# Shaping a minibinder against the Doc toxin

The target was the death on curing protein, or Doc toxin, from Gemmataceae, possibly a single domain of it: MSFDVSANAREDVAAAIRVYNTHPEPNGGALLAEIEAAFVRIAEMPRLCSPVEDGVPGCEIREYFIERFRQRVIYLMNGDDVLVVAVVHATRRTGAWHRNLPTDPPAGAS

The starting binder had 86 residues: GLEITISFSEFSKSEFLFALELALRIWIGSPPPFDSFSISRDPETGKGSITIRSASEKDAALEEKLRKLAEKIAEAVRKRIAERLQ

The predicted pose of the binder on its target:
Amino acid sequence: MSFDVSANAREDVAAAIRVYNTHPEPNGGALLAEIEAAFVRIAEMPRLCSPVEDGVPGCEIREYFIERFRQRVIYLMNGDDVLVVAVVHATRRTGAWHRNLPTDPPAGAS
Amino acid sequence: GLEITISFSEFSKSEFLFALELALRIWIGSPPPFDSFSISRDPETGKGSITIRSASEKDAALEEKLRKLAEKIAEAVRKRIAERLQ
Repeated sequence: MSFDVSANAREDVAAAIRVYNTHPEPNGGALLAEIEAAFVRIAEMPRLCSPVEDGVPGCEIREYFIERFRQRVIYLMNGDDVLVVAVVHATRRTGAWHRNLPTDPPAGAS
Repeated sequence: GLEITISFSEFSKSEFLFALELALRIWIGSPPPFDSFSISRDPETGKGSITIRSASEKDAALEEKLRKLAEKIAEAVRKRIAERLQ
């Protein structure tokens, strides 16, 4: 099994941390800790997390929901391999993260 | 781009998860030293690898910096393995 984090997911994480660090009570470090815990949980049991409701036909896409920060950690399965594709706030519109998907399947998906 | 892979002949699920947390913490550091990473483990053999990637290249100093970082990650993982096997 492999666990990959895409460059787009990295940018999502960095942007979210910057937002929470502009609050009067900066919480970016707590968000990072929750994202770390989410990645570990996904890696431990990737199919216990729910499939997304805004998925794409032909792809196995699941999410881990970080309740405290209302963040969806969205990842693509390829067999037992995991690719984290996005980290988006629950209020973002349906399918806002679809542009983060690879234009072609990952090498392991083919 | 630059890609550095470190392999382990003994890489339990515990070390896989440790490497994942470590890589994420370094990746979030300012400035980030690499653009993406992957952690792989073969459950049948117990072998694994850590790969770090940068879209930047052409700079020998950057390549050496990434190699030193990869070795730092590998050393932390090997220390964890030794602690488990005590």

The site had two parts. The target's opening strand, M1 to V5, paired with the binder's second strand through backbone hydrogen bonds. Beside it, the binder's first helix lay against a largely hydrophobic helical surface, including target V13, L32, I35, F39 and V40, bordered by charged R10, E36 and E44.

All structures were modelled, and every statement about binding is a prediction from those models, not a measurement.

## K13N

The first design, K13N, left predicted binding about unchanged. In the binder's first helix, lysine had rested against target E44, while the shorter asparagine found no lasting partner. That contact seemed dispensable, and the starting design remained the current lead.

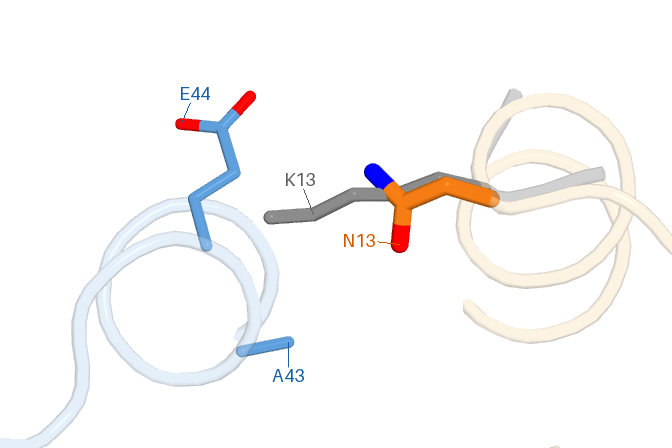
K13N near target A43 and E44, with the old side chain gray, the new one orange and target residues blue. The close-ups each come from a single predicted structure, whose polar contacts are dashed; only those that persist from model to model count as bonds in the text.

## L20I

L20I was predicted to strengthen binding and became the current lead. Both side chains reached from the helix to target F3 and F39. The partners did not explain the gain, although isoleucine, which branches nearer the backbone, may have fitted those rings more snugly.

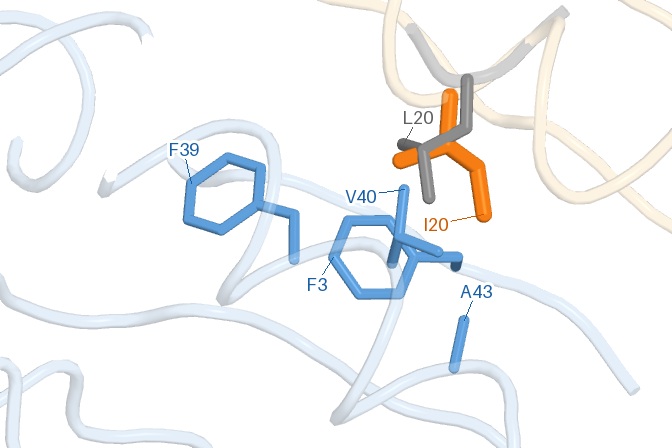
L20I with target F3, F39, V40 and A43.

## F16I

For F16I, the predicted effect was negative. Phenylalanine, one helical turn before binder I20, had leaned on target M1, which isoleucine only grazed. The ring probably supplied reach and a broad surface for the methionine, so F16 stayed.

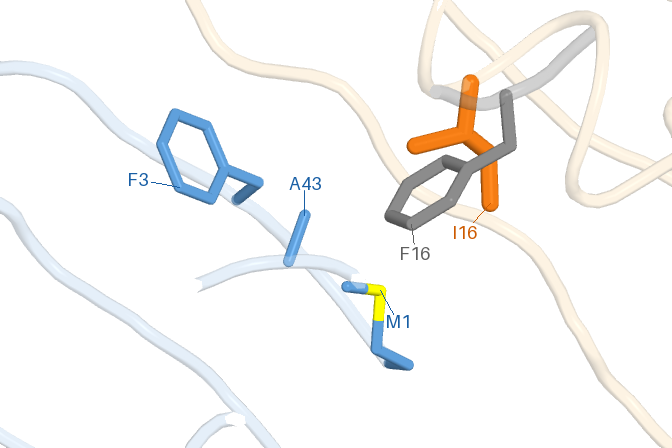
F16I beside target M1, F3 and A43.

## L24R + R25H

L24R + R25H was predicted to weaken binding greatly. Binder L24 had nestled among target L32, I35, E36 and F39, but arginine kept only L32 and E36. Next door, histidine lost the salt bridge that R25 had made with target E36. Either a charge in a hydrophobic patch or the broken ion pair could have been costly, and neither replacement was kept.

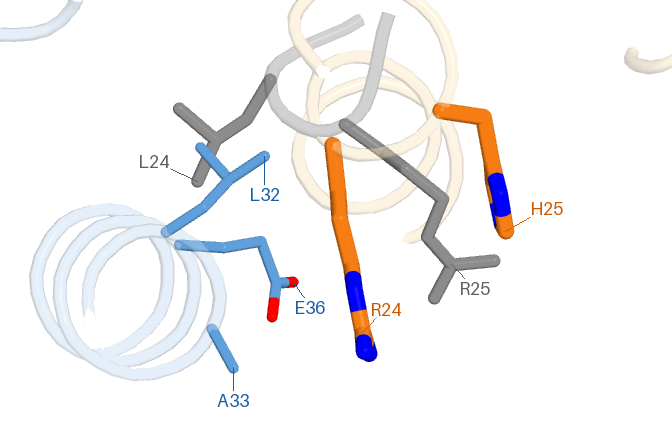
L24R + R25H near target L32, A33 and E36, with the old binder laid onto the new pose.

## I20W

The predicted effect of I20W was also strongly negative. Isoleucine had fitted against target F3 and F39, whereas with tryptophan the binder could not be placed reliably. The indole was plausibly too large for that space, and I20 stayed.

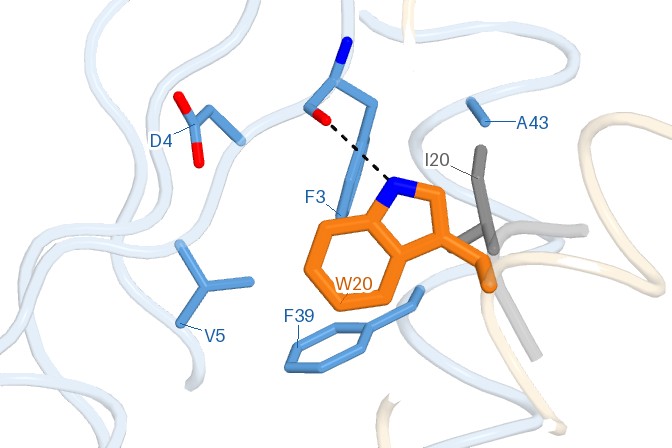
I20W with target F3, D4, V5, F39 and A43.

## E21V + I39V

E21V + I39V had a positive predicted effect and became the current lead. Binder E21 had sat close to another negative charge, target E36, and valine kept the contact without the charge. On the binder's strand, V39 preserved the backbone hydrogen bond to target F3. Relief of repulsion was an appealing explanation, but neither replacement was tried alone.

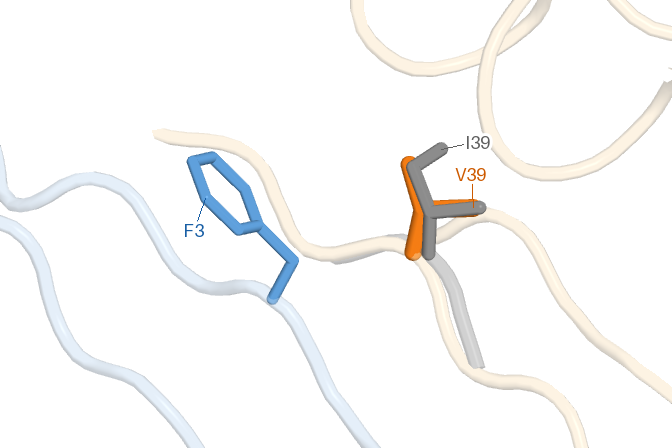
The I39V replacement beside target F3.

## S36W

S36W made little difference to predicted binding and was not kept. Serine in the binder's second strand had touched target S6, while tryptophan merely brushed D4, V5 and S6. The added bulk apparently found no pocket to fill.

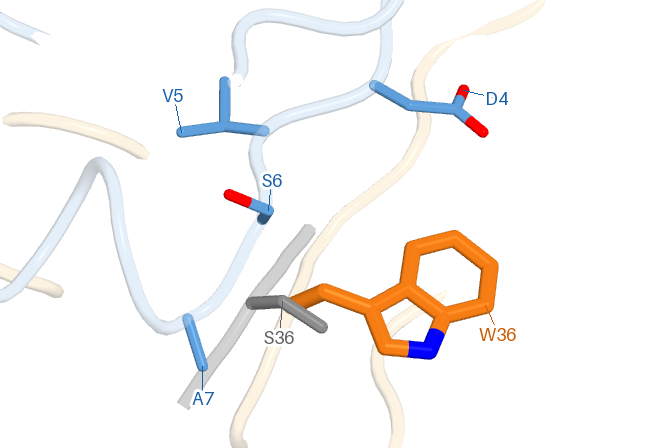
S36W alongside target D4, V5, S6 and A7.

## V21I + F37E

For V21I + F37E, the predicted effect was roughly neutral, and the current lead stood. Isoleucine kept target E36 and added V40. On the strand, glutamate lost both the packing and the backbone hydrogen bond that F37 had made with target V5. Meanwhile, binder I28 gained target A14 and I17, so gains may have offset losses.

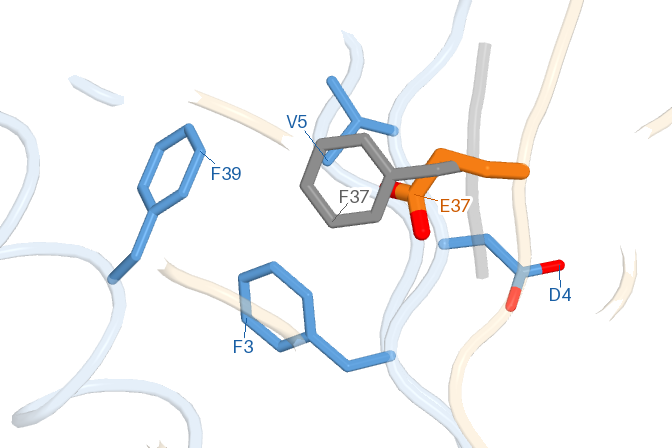
F37E near target F3, D4, V5 and F39.

## F16I + D35N

F16I + D35N was predicted to weaken binding and was set aside. In this lead, binder F16 had covered target M1 and F3, and isoleucine held neither. Asparagine settled against target A7, which aspartate had only skimmed. Given its earlier result alone, F16I was the likelier cause.

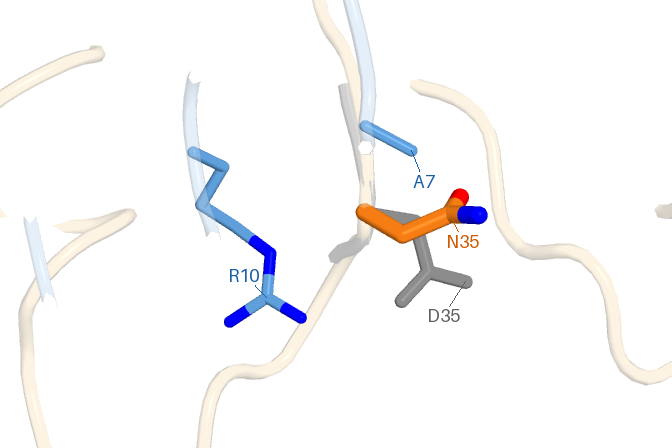
D35N beside target A7 and R10.

## R41L

With R41L, the predicted effect was positive, giving a new current lead. Arginine on the binder's strand had formed a backbone hydrogen bond with target M1. Leucine retained it and also packed against M1, suggesting that the methionine preferred a nonpolar neighbour. In the helix, binder F16 gained target S2, and binder L17 gained target A43.

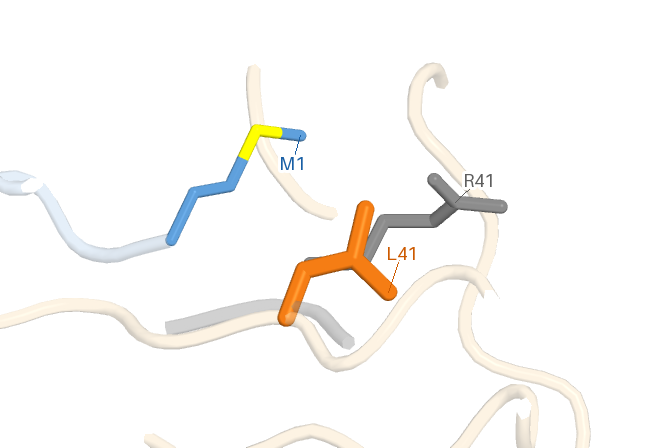
R41L next to target M1.

## L17Y + D35E

Predicted binding hardly moved with L17Y + D35E, so neither was kept. Tyrosine covered the same target residues as leucine had, V40, A43 and E44, while glutamate came to rest on target A7. Together, the larger side chains seemed to be accommodated without adding much.

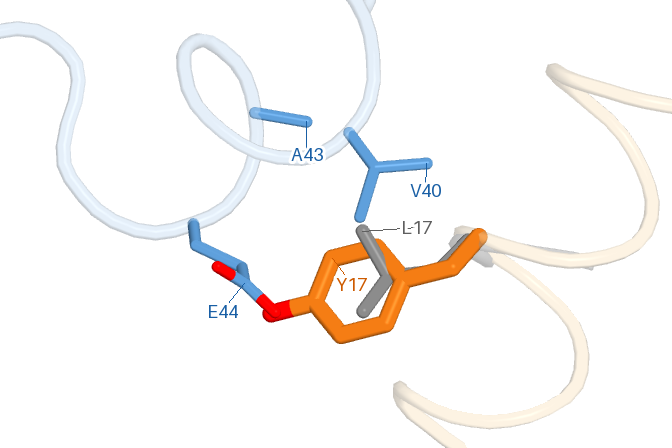
L17Y against target V40, A43 and E44.

## F37H

F37H was also about neutral in the prediction and was not adopted. Like phenylalanine, histidine packed against target V5 and kept the backbone hydrogen bond. A more polar ring apparently served here, even though binder R53 lost its salt bridge to target D4.

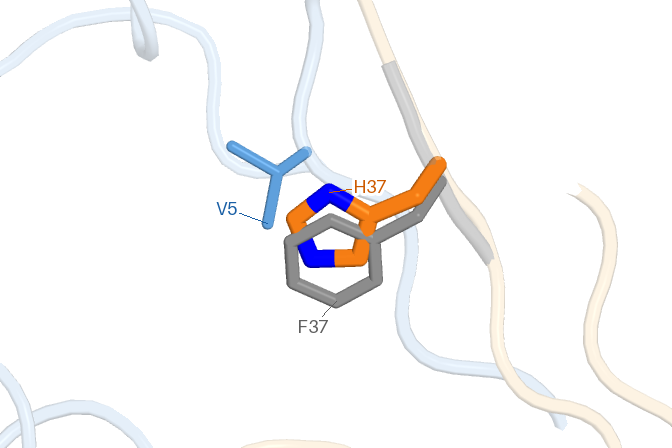
F37H beside target V5.

## K13F

K13F brought no clear predicted change, and lysine stayed. In this lead it had touched target M1, and phenylalanine reached both M1 and E44. However, binder L17 lost target V40 and A43, so the ring may simply have traded one contact for another.

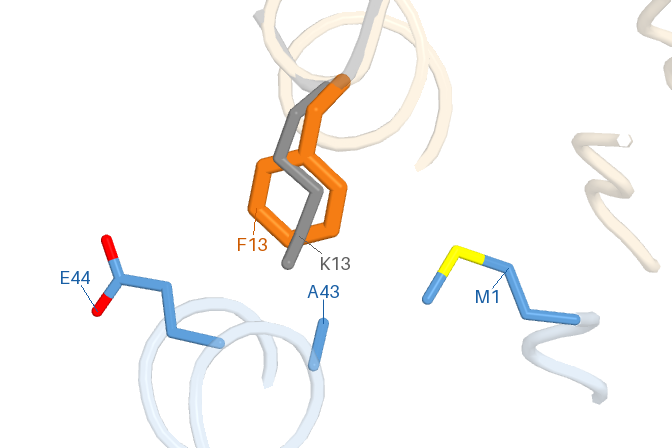
K13F near target M1, A43 and E44.

## W27M

W27M was predicted to strengthen binding and became the current lead. From the binder's helix, tryptophan had contacted target V5, A9 and R10, with a hydrogen bond involving the backbone at R10. Methionine kept only the packing on V5 and R10. Lost contacts could not explain a gain, but a slimmer side chain may have sat more comfortably here.

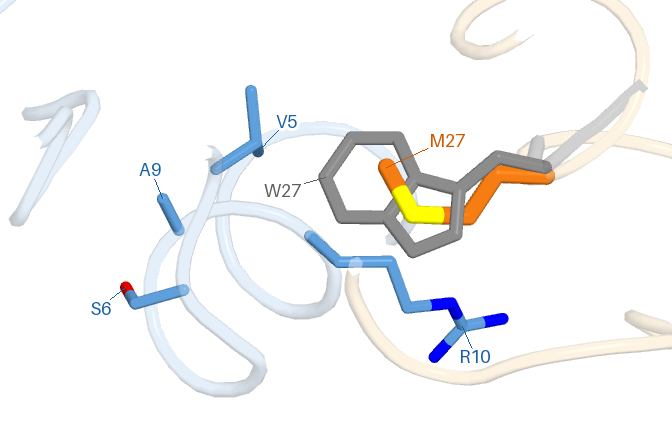
W27M with target V5, S6, A9 and R10.

## I20V + L24F

I20V + L24F came out about level with the current lead in predicted binding and was not kept. Valine still met target F3 and F39. Phenylalanine retained all of leucine's partners and added target V13, while binder D35 formed a salt bridge with target R10. This pairing suggested some freedom in size when both positions stayed hydrophobic.

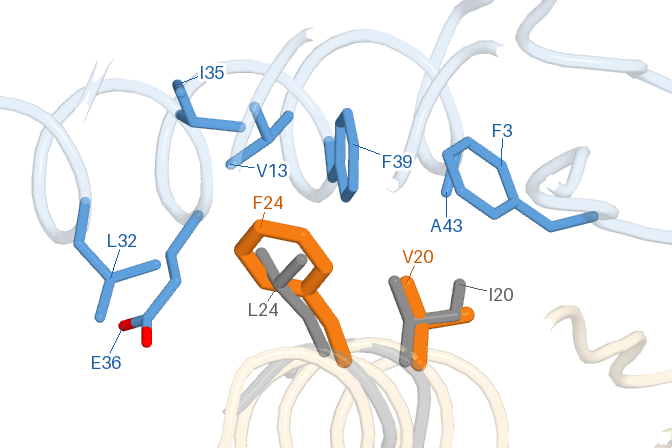
I20V + L24F among target F3, V13, L32, I35, E36, F39 and A43.

## F37V

The prediction for F37V was weaker binding, so phenylalanine stayed. Valine lost the packing and backbone hydrogen bond with target V5, which both rings tried here had maintained. Yet glutamate had lost them too, without a net penalty when paired with V21I. Their loss may therefore have been a cost that other contacts could offset.

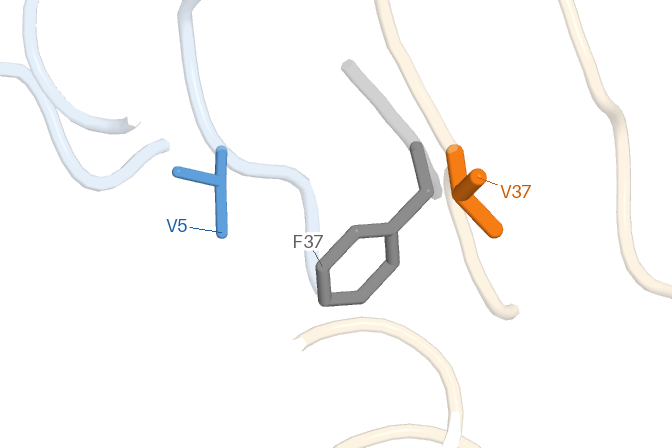
F37V next to target V5.

## M27L

M27L had essentially no predicted effect, and methionine was retained. Leucine kept target R10 but gave up V5. That matched the idea that a moderately sized nonpolar side chain suited this position better than tryptophan, whatever its exact contacts.

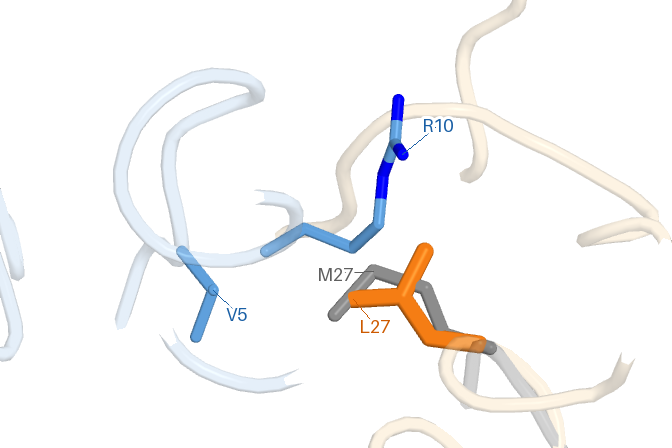
M27L beside target V5 and R10.

## D35Y

With D35Y, predicted binding stayed much the same, and aspartate remained. Both side chains only skimmed target S6, A7 and R10, suggesting that this strand position lay at the fringe of the interface.

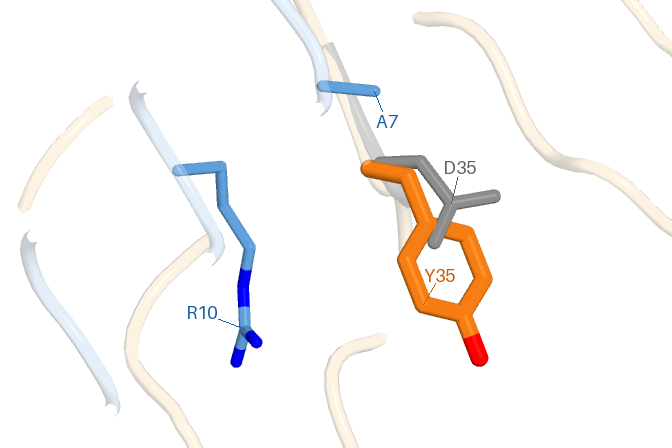
D35Y near target A7 and R10.

## What this target wants from a binder

The best design carried L20I + E21V + W27M + I39V + R41L. It had a confidently modelled interface and was predicted to bind far more strongly than the starting design.

Its sequence was: GLEITISFSEFSKSEFLFAIVLALRIMIGSPPPFDSFSVSLDPETGKGSITIRSASEKDAALEEKLRKLAEKIAEAVRKRIAERLQ

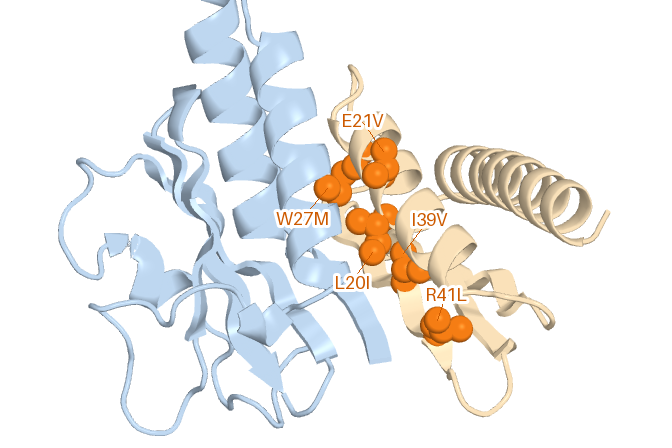
The final complex, with the target pale blue, the binder pale orange and side chains that differ from the start as orange spheres.

The predictions favored a binder strand paired with the target's, with binder positions 37, 39 and 41 hydrogen bonded to the backbone of target V5, F3 and M1. A ring suited position 37, and leucine at 41 added packing against target M1.

Along the binder's helix, they favored phenylalanine at 16 over target M1 and F3, a compact branched residue at 20 against target F3 and F39, and methionine or leucine at 27 beside target R10. Binder L17, L24 and I28 completed the hydrophobic face. Near target E36, the favored design had uncharged V21 and salt-bridging R25, although neither contribution was isolated.

The replacements to avoid, by these predictions, were tryptophan at 20, isoleucine at 16, valine at 37 and the combination L24R + R25H. Binder positions 13, 35 and 36 tolerated quite different side chains but offered no predicted gain.